The site on the HTH-type transcriptional repressor YvoA posed a mixed chemical problem. An exposed strand offered backbone hydrogen bonds and hydrophobic side chains, while acidic and basic residues lay around it, so a nanobody had to cover a nonpolar surface and accommodate a charged rim. All structures and binding effects described here were predicted by computation, and none was measured at the bench.

Target sequence: MAATDIIERVRTALAGSSADIPLYKRLKAALEQVILSNALHAGERLPGERILADALGLSRVTVRKSFALLQEDGLLSRRHGARTEIASKVEKTLSTLTSFSEDIRSRGMEPGCIWLSKLISRPSPTEMMALGIGGSEQILRMQRIRTADGKPIAIEIASVPQRYLPAPELVGNSLYEALEARGFLPQRAVQRMRTRAASREDSERLACPPAAPLLVTERRCFLAQGEVVEYCETRYRGDVYDFVFELQR

Starting nanobody: EVQLVESGGGLVQPGRSLTLSCAASGFTVSKAPIGWYRQAPGKQRELVALIYAEYTLYADSVKGRFTISRDNAKNSIYLQMNSLRPEDTALYYCAKGKQPNYWDPDESLLYWGQGTQVTVSS

In silico complex, binder last:
Amino acid sequence: MAATDIIERVRTALAGSSADIPLYKRLKAALEQVILSNALHAGERLPGERILADALGLSRVTVRKSFALLQEDGLLSRRHGARTEIASKVEKTLSTLTSFSEDIRSRGMEPGCIWLSKLISRPSPTEMMALGIGGSEQILRMQRIRTADGKPIAIEIASVPQRYLPAPELVGNSLYEALEARGFLPQRAVQRMRTRAASREDSERLACPPAAPLLVTERRCFLAQGEVVEYCETRYRGDVYDFVFELQR
Amino acid sequence: EVQLVESGGGLVQPGRSLTLSCAASGFTVSKAPIGWYRQAPGKQRELVALIYAEYTLYADSVKGRFTISRDNAKNSIYLQMNSLRPEDTALYYCAKGKQPNYWDPDESLLYWGQGTQVTVSS
Repeated sequence: MAATDIIERVRTALAGSSADIPLYKRLKAALEQVILSNALHAGERLPGERILADALGLSRVTVRKSFALLQEDGLLSRRHGARTEIASKVEKTLSTLTSFSEDIRSRGMEPGCIWLSKLISRPSPTEMMALGIGGSEQILRMQRIRTADGKPIAIEIASVPQRYLPAPELVGNSLYEALEARGFLPQRAVQRMRTRAASREDSERLACPPAAPLLVTERRCFLAQGEVVEYCETRYRGDVYDFVFELQR
Repeated sequence: EVQLVESGGGLVQPGRSLTLSCAASGFTVSKAPIGWYRQAPGKQRELVALIYAEYTLYADSVKGRFTISRDNAKNSIYLQMNSLRPEDTALYYCAKGKQPNYWDPDESLLYWGQGTQVTVSS
């Protein structure tokens, strides 16, 4: 994306913000909006502090403070000299969290899937709470075994309100592709992770020993407007799958 | 072009054994999920066994009696059926997922063979 396009997007976002908020916070939010809108990718560069300050008619101190806040939030990094880049973990984290297949390929393995069921059902109390829906709204509940190089890695149970995926036939090999095709690609997720011992059924489906340690995630995925589009529980074999996070101050 | 040809069906007495074969062409059996289904008269098709790489899955009704296996040199899949019962009487089908490395029970997403009849006489 050209520097003039970035500056124009930031100017537009600033124009929509409240004058009662300190200018560095308004700029920080405007930059964040541009970064998170997928207009920029990891490794792409923002205009320098001087260029951005001059173009927007702002002090360099204001711009520097905004950049520092974005770096603190992990959205920018000051690597490769004096230039500031979009942090690689923002794009990779979202890709990793939203695509099992991409993660498995990045580890040098071939992803696969054995669908166990895809059924329209009434939501359970847990699903109603997680999805923010009432009992009169139906869901598509999907169960599958995720594989890497033909080995079972995880049991996945995903629930999607029927209004986003009205029929099982719409889901092929990728749930997120099916959602994207209908305009409902998740933009954000909240995920809780814990452990448990494999049940007898888990052990049979995962080809792991009884009571083997499992990593269990519960994820709620959100559309841009804040609606929950998916609730997903995944039980991973703890001996063959891990989660890697880069943490910074 | 994917083709699956089943053979080895027949009439057997209860308690005896039978081996079904599925000869595959148009793909490599070592890299695809392949399953055996059966359909008894008046019933819906049911998955009996699935093989994908080293992973196998069996219906509860056949666990311990049936074994699915693969012969990569012959590009073939087998179902060894031991301790046969009258309720195992069915038309047996070999099926392969239409996408590599994916298995879906939706019949429209599978390639099917024509089937081989197994009859277990009481």

Residues were numbered sequentially along each chain, without an antibody scheme. In the starting model, the binder's CDR3 paired with the target strand, N101 and W103 making backbone hydrogen bonds to target C113, and W103 also to W115. CDR2 covered the neighbouring surface around target I114, G150 and P152. Each trial was built on, and compared with, the best design so far, the incumbent.

Trial 1 scored Q99Y with Y102I, both in CDR3. Predicted verdict: neutral. Q99 had hydrogen-bonded to target N173, whereas Y99 found no lasting partner. I102 kept the old tyrosine's contacts with target C113 and N173 but lost G112. Either these losses mattered little or the substitutions offset each other. The starting design remained the incumbent.

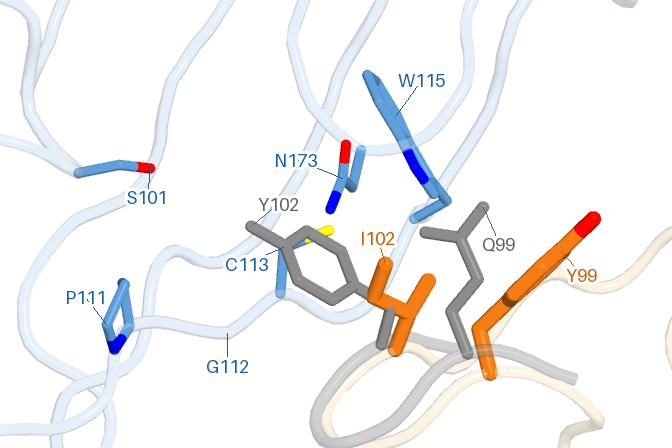
Q99Y and Y102I near target G112, C113, W115 and N173, with old side chains in gray, new ones in orange and target residues in blue. In every panel, a dashed line is a polar contact in that particular model; the discussion ignores those that don't recur across predictions.

In trial 2, the computed binding outcome for Y102P with D106L in CDR3 was a large loss. Y102 had rested against target G112, C113 and N173, and D106 had sat near E169. The variant could not be placed reliably. Proline may have distorted the backbone between the strand-pairing residues, although the leucine could also have contributed.

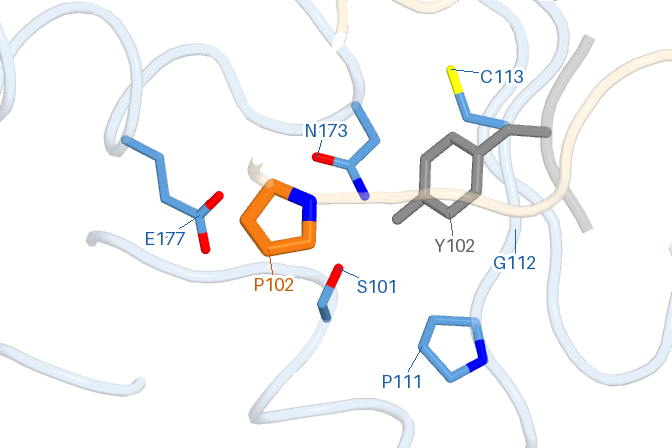
Y102P overlaid on the incumbent's pose, near target G112, C113 and N173.

The L50F variant of trial 3 was predicted to lose affinity. L50, in CDR2, had leaned on target I114, a pairing of aliphatic side chains. With phenylalanine, no dependable binding geometry emerged, perhaps because the larger, rigid ring did not fit that space. Leucine stayed.

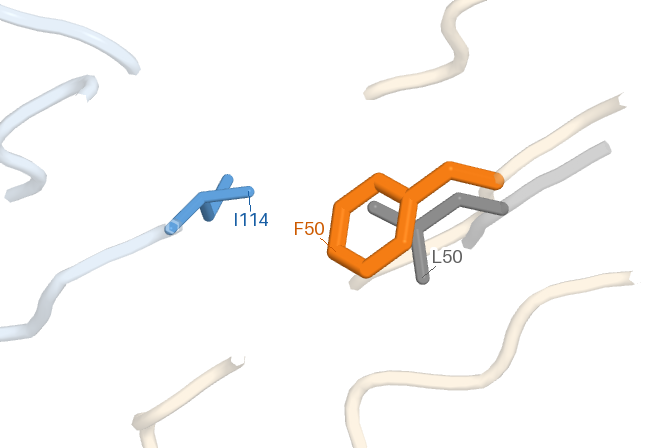
L50F beside target I114.

With N101L in trial 4, the binder was expected to bind about as tightly as before. This CDR3 residue traded a hydrogen bond to target E110 for packing against it, and kept its backbone bond to C113. Elsewhere, binder P33 and Y102 gained contacts with target I114 and P111, while binder Y52 and Y55 lost theirs with G150 and I114. The exchanges apparently balanced, and asparagine was retained.

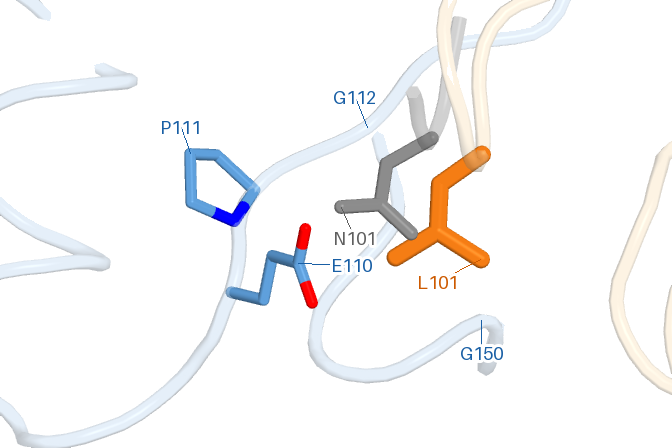
N101L among target E110, P111, G112 and G150.

Trial 5 scored A53V in CDR2. Predicted verdict: gain. Both residues lay against target G150. Glycine leaves its backbone exposed, and the branched valine plausibly covered it better than a methyl group had. CDR3 also adjusted: binder Y102 gained packing and a hydrogen bond with target W115, plus a hydrogen bond to the G172 backbone, while binder Q99 lost its bond to N173. Part of the benefit may therefore have been indirect. The variant became the incumbent.

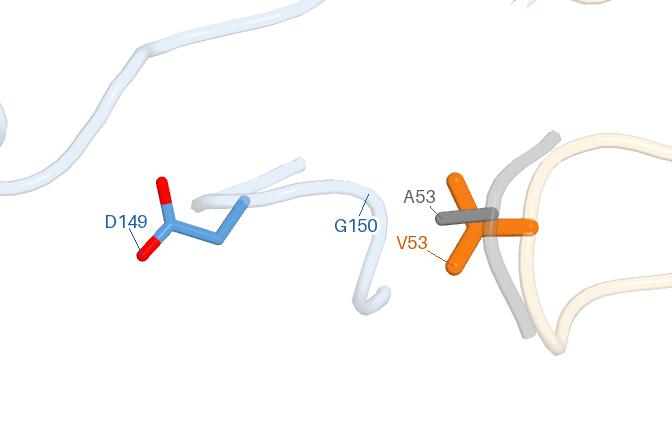
A53V beside target D149 and G150.

In trial 6, the modelled outcome for L50V with Y55D, both in CDR2, was a large loss. L50 had touched target I114, while Y55 had spread across I114, I145, P152 and R205 and hydrogen-bonded to the R205 backbone. No trustworthy complex emerged for the variant. A short carboxylate seemed a poor replacement for a ring on that largely nonpolar patch, but its effect could not be separated from that of shortening L50.

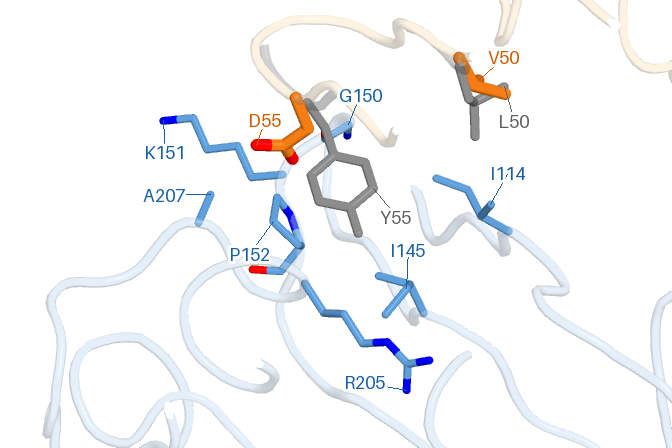
L50V and Y55D overlaid on the incumbent's pose, near target I114, I145, P152 and R205.

The D106N variant of trial 7 was predicted to gain affinity. Before and after, this CDR3 position only grazed target E169. Like charges repel without close contact, however, so a neutral amide of nearly the same shape probably relieved an electrostatic penalty. D106N joined A53V in the incumbent.

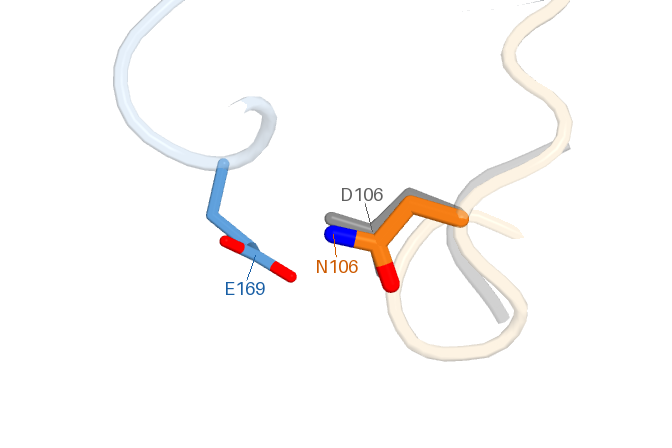
D106N beside target E169.

With V53L in CDR2 and D104Y in CDR3, the trial 8 binder was expected to bind much less tightly. V53 had covered target G150, and D104 had lain against W115 while forming a salt bridge with K118. The variant's placement was uncertain. Tyrosine could not supply the charge for that bridge, and leucine may have been too long where valine had fitted, so either could have been responsible.

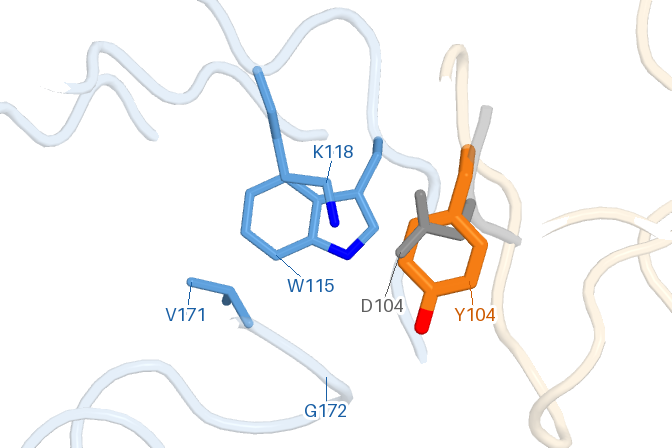
D104Y near target W115, K118, V171 and G172.

Trial 9 scored E54Y in CDR2. Predicted verdict: neutral. The glutamate had contacted target K151, and the tyrosine reached both K151 and G150. The broader contact may simply have compensated for removing a negative charge beside a lysine. E54 was kept.

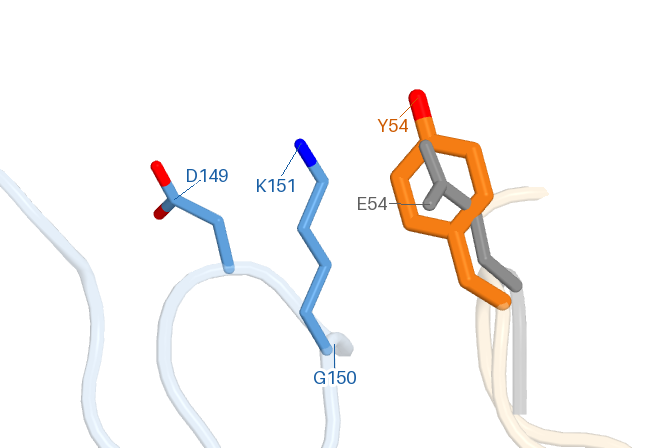
E54Y near target D149, G150 and K151.

In trial 10, the computed outcome for Y102E was a large loss. The CDR3 tyrosine had nestled among target C113, W115, G172 and N173, with hydrogen bonds to W115 and the G172 backbone. Glutamate kept only the C113 contact, and the binder shifted on the target. Since isoleucine had been tolerated in trial 1, albeit in an earlier background, introducing charge may have mattered as much as removing the ring.

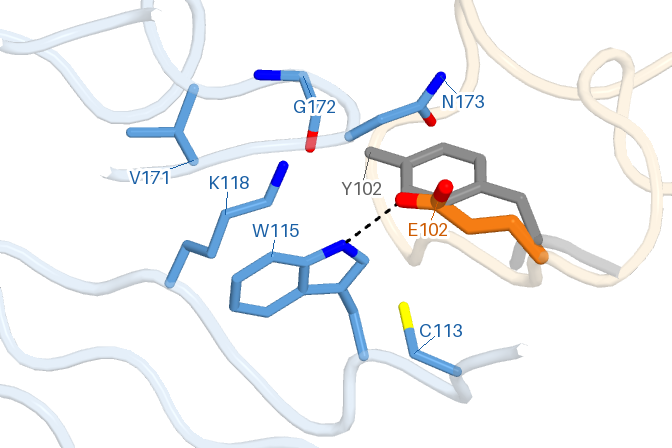
Y102E among target C113, W115, G172 and N173.

The trial 11 variant, with P33I in CDR1 and L109E in CDR3, was predicted to gain affinity. Residue 33 only brushed target I114 in either form, and residue 109 had no persistent target contact before or after. Elsewhere, binder L57 came to rest on target R205, and framework D60 approached target E204, a seemingly unfavorable pairing. These contacts did not clearly explain the gain. Both substitutions entered the incumbent, with neither individually credited.

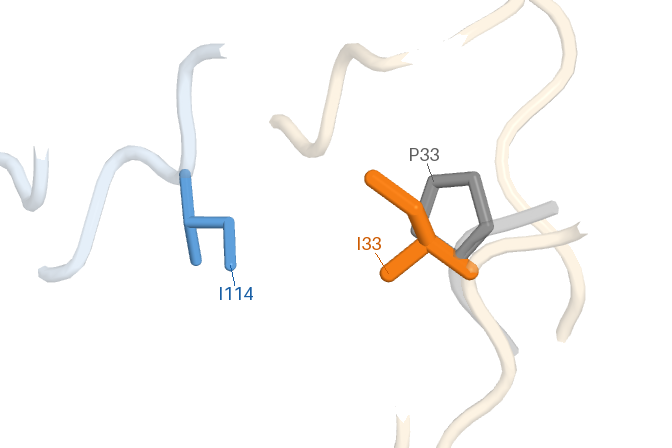
P33I beside target I114.

With Y52R in trial 12, the binder was expected to bind far less tightly. The CDR2 tyrosine had lain across target T147 and G150, whereas arginine left T147 and scarcely reached G150. Binder Y55 picked up target A207, while framework D60 and K63 lost their contacts with target E204. A flexible, charged chain presumably could not replace a flat ring on this uncharged patch.

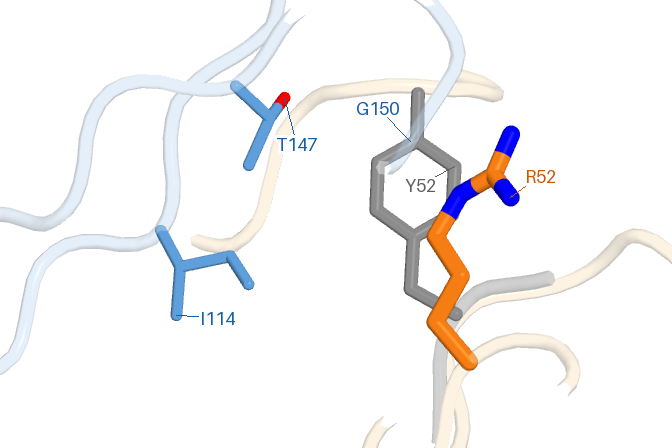
Y52R near target I114, T147 and G150.

Trial 13 scored Y102K in CDR3. Predicted verdict: loss. Lysine remained near target C113, W115, G172 and N173, but only skimmed them and made none of the tyrosine's hydrogen bonds. Both signs of charge had now fared poorly here, suggesting a preference for an uncharged side chain able to pack. Y102 stayed.

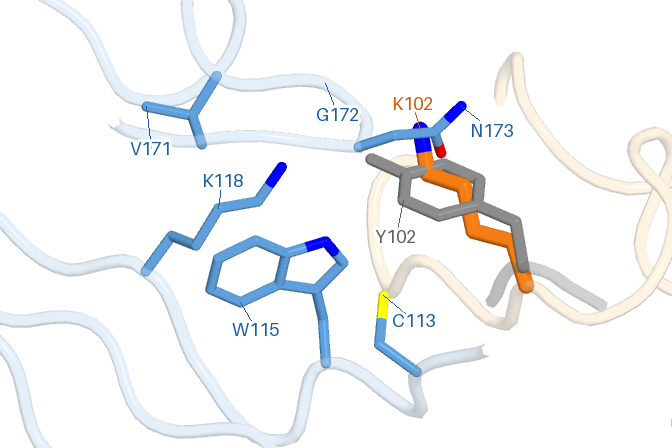
Y102K among target C113, W115, G172 and N173.

In trial 14, the modelled outcome for L50F with Y55D in CDR2 was a large loss. Both original residues had met target I114, with Y55 extending to I145, P152 and R205. The variant settled into no credible pose. L50F alone had cost less in an earlier incumbent, which suggested that Y55D added damage of its own.

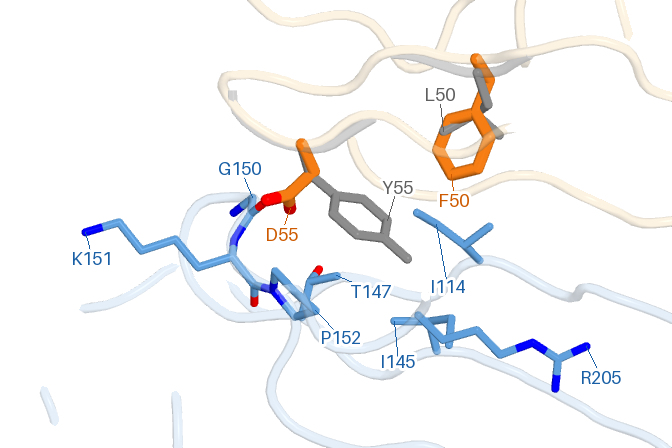
L50F and Y55D overlaid on the incumbent's pose, near target I114, I145, P152 and R205.

The trial 15 variant, with Y55D in CDR2 and W103S in CDR3, was predicted to lose much of its affinity. Y55 had covered its nonpolar patch, and W103 had packed against target I114 while pairing with the C113 and W115 backbone. The new contacts could not be assigned with confidence. Serine could in principle make the same backbone bonds, so removing aromatic cover from around I114 was a plausible cause, though neither substitution was isolated.

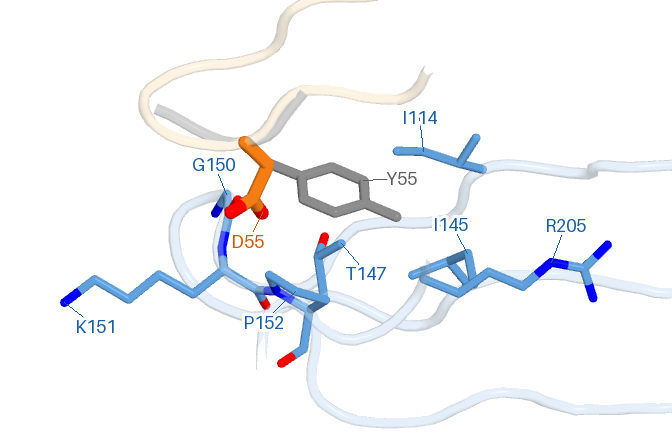
Y55D overlaid on the incumbent's pose, near target I114, I145, P152 and R205.

The best design of the series was the trial 11 variant, carrying P33I, A53V, D106N and L109E. It ranked far above the start in predicted binding, and its interface was modelled with confidence.

Final sequence: EVQLVESGGGLVQPGRSLTLSCAASGFTVSKAIIGWYRQAPGKQRELVALIYVEYTLYADSVKGRFTISRDNAKNSIYLQMNSLRPEDTALYYCAKGKQPNYWDPNESELYWGQGTQVTVSS

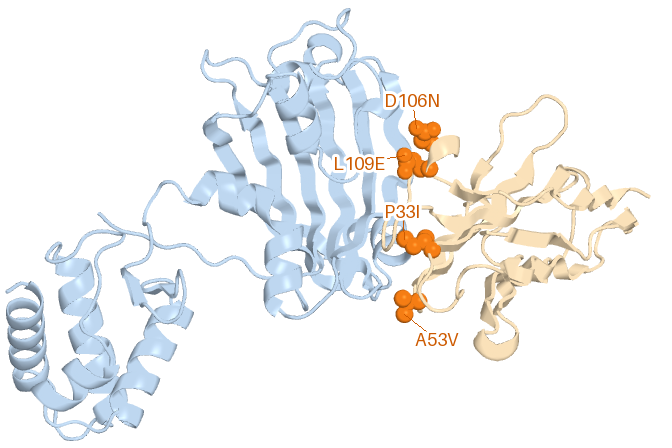
The final complex, with the target in pale blue, the binder in pale orange and side chains that differ from the start as orange spheres.

Overall, the predictions favored a binder that paired CDR3 residues 101 and 103 with the backbone of target C113 and W115, and surrounded target I114 with L50, Y55 and W103. In CDR2 they preferred leucine to phenylalanine at 50, tyrosine to arginine at 52, and valine to alanine at 53. In CDR3 they favored an uncharged packing residue such as tyrosine at 102, and a neutral amide at 106 near target E169. Support for keeping the rings at 55 and 103, and the acid at 104 opposite target K118, came only from paired substitutions, as did support for I33 and E109. Binder positions 54 and 101 tolerated the replacements tried. The changes to avoid, by these predictions, were extra bulk at 50, charge in place of the tyrosines at 52, 102 and probably 55, and possibly proline within the strand-pairing segment.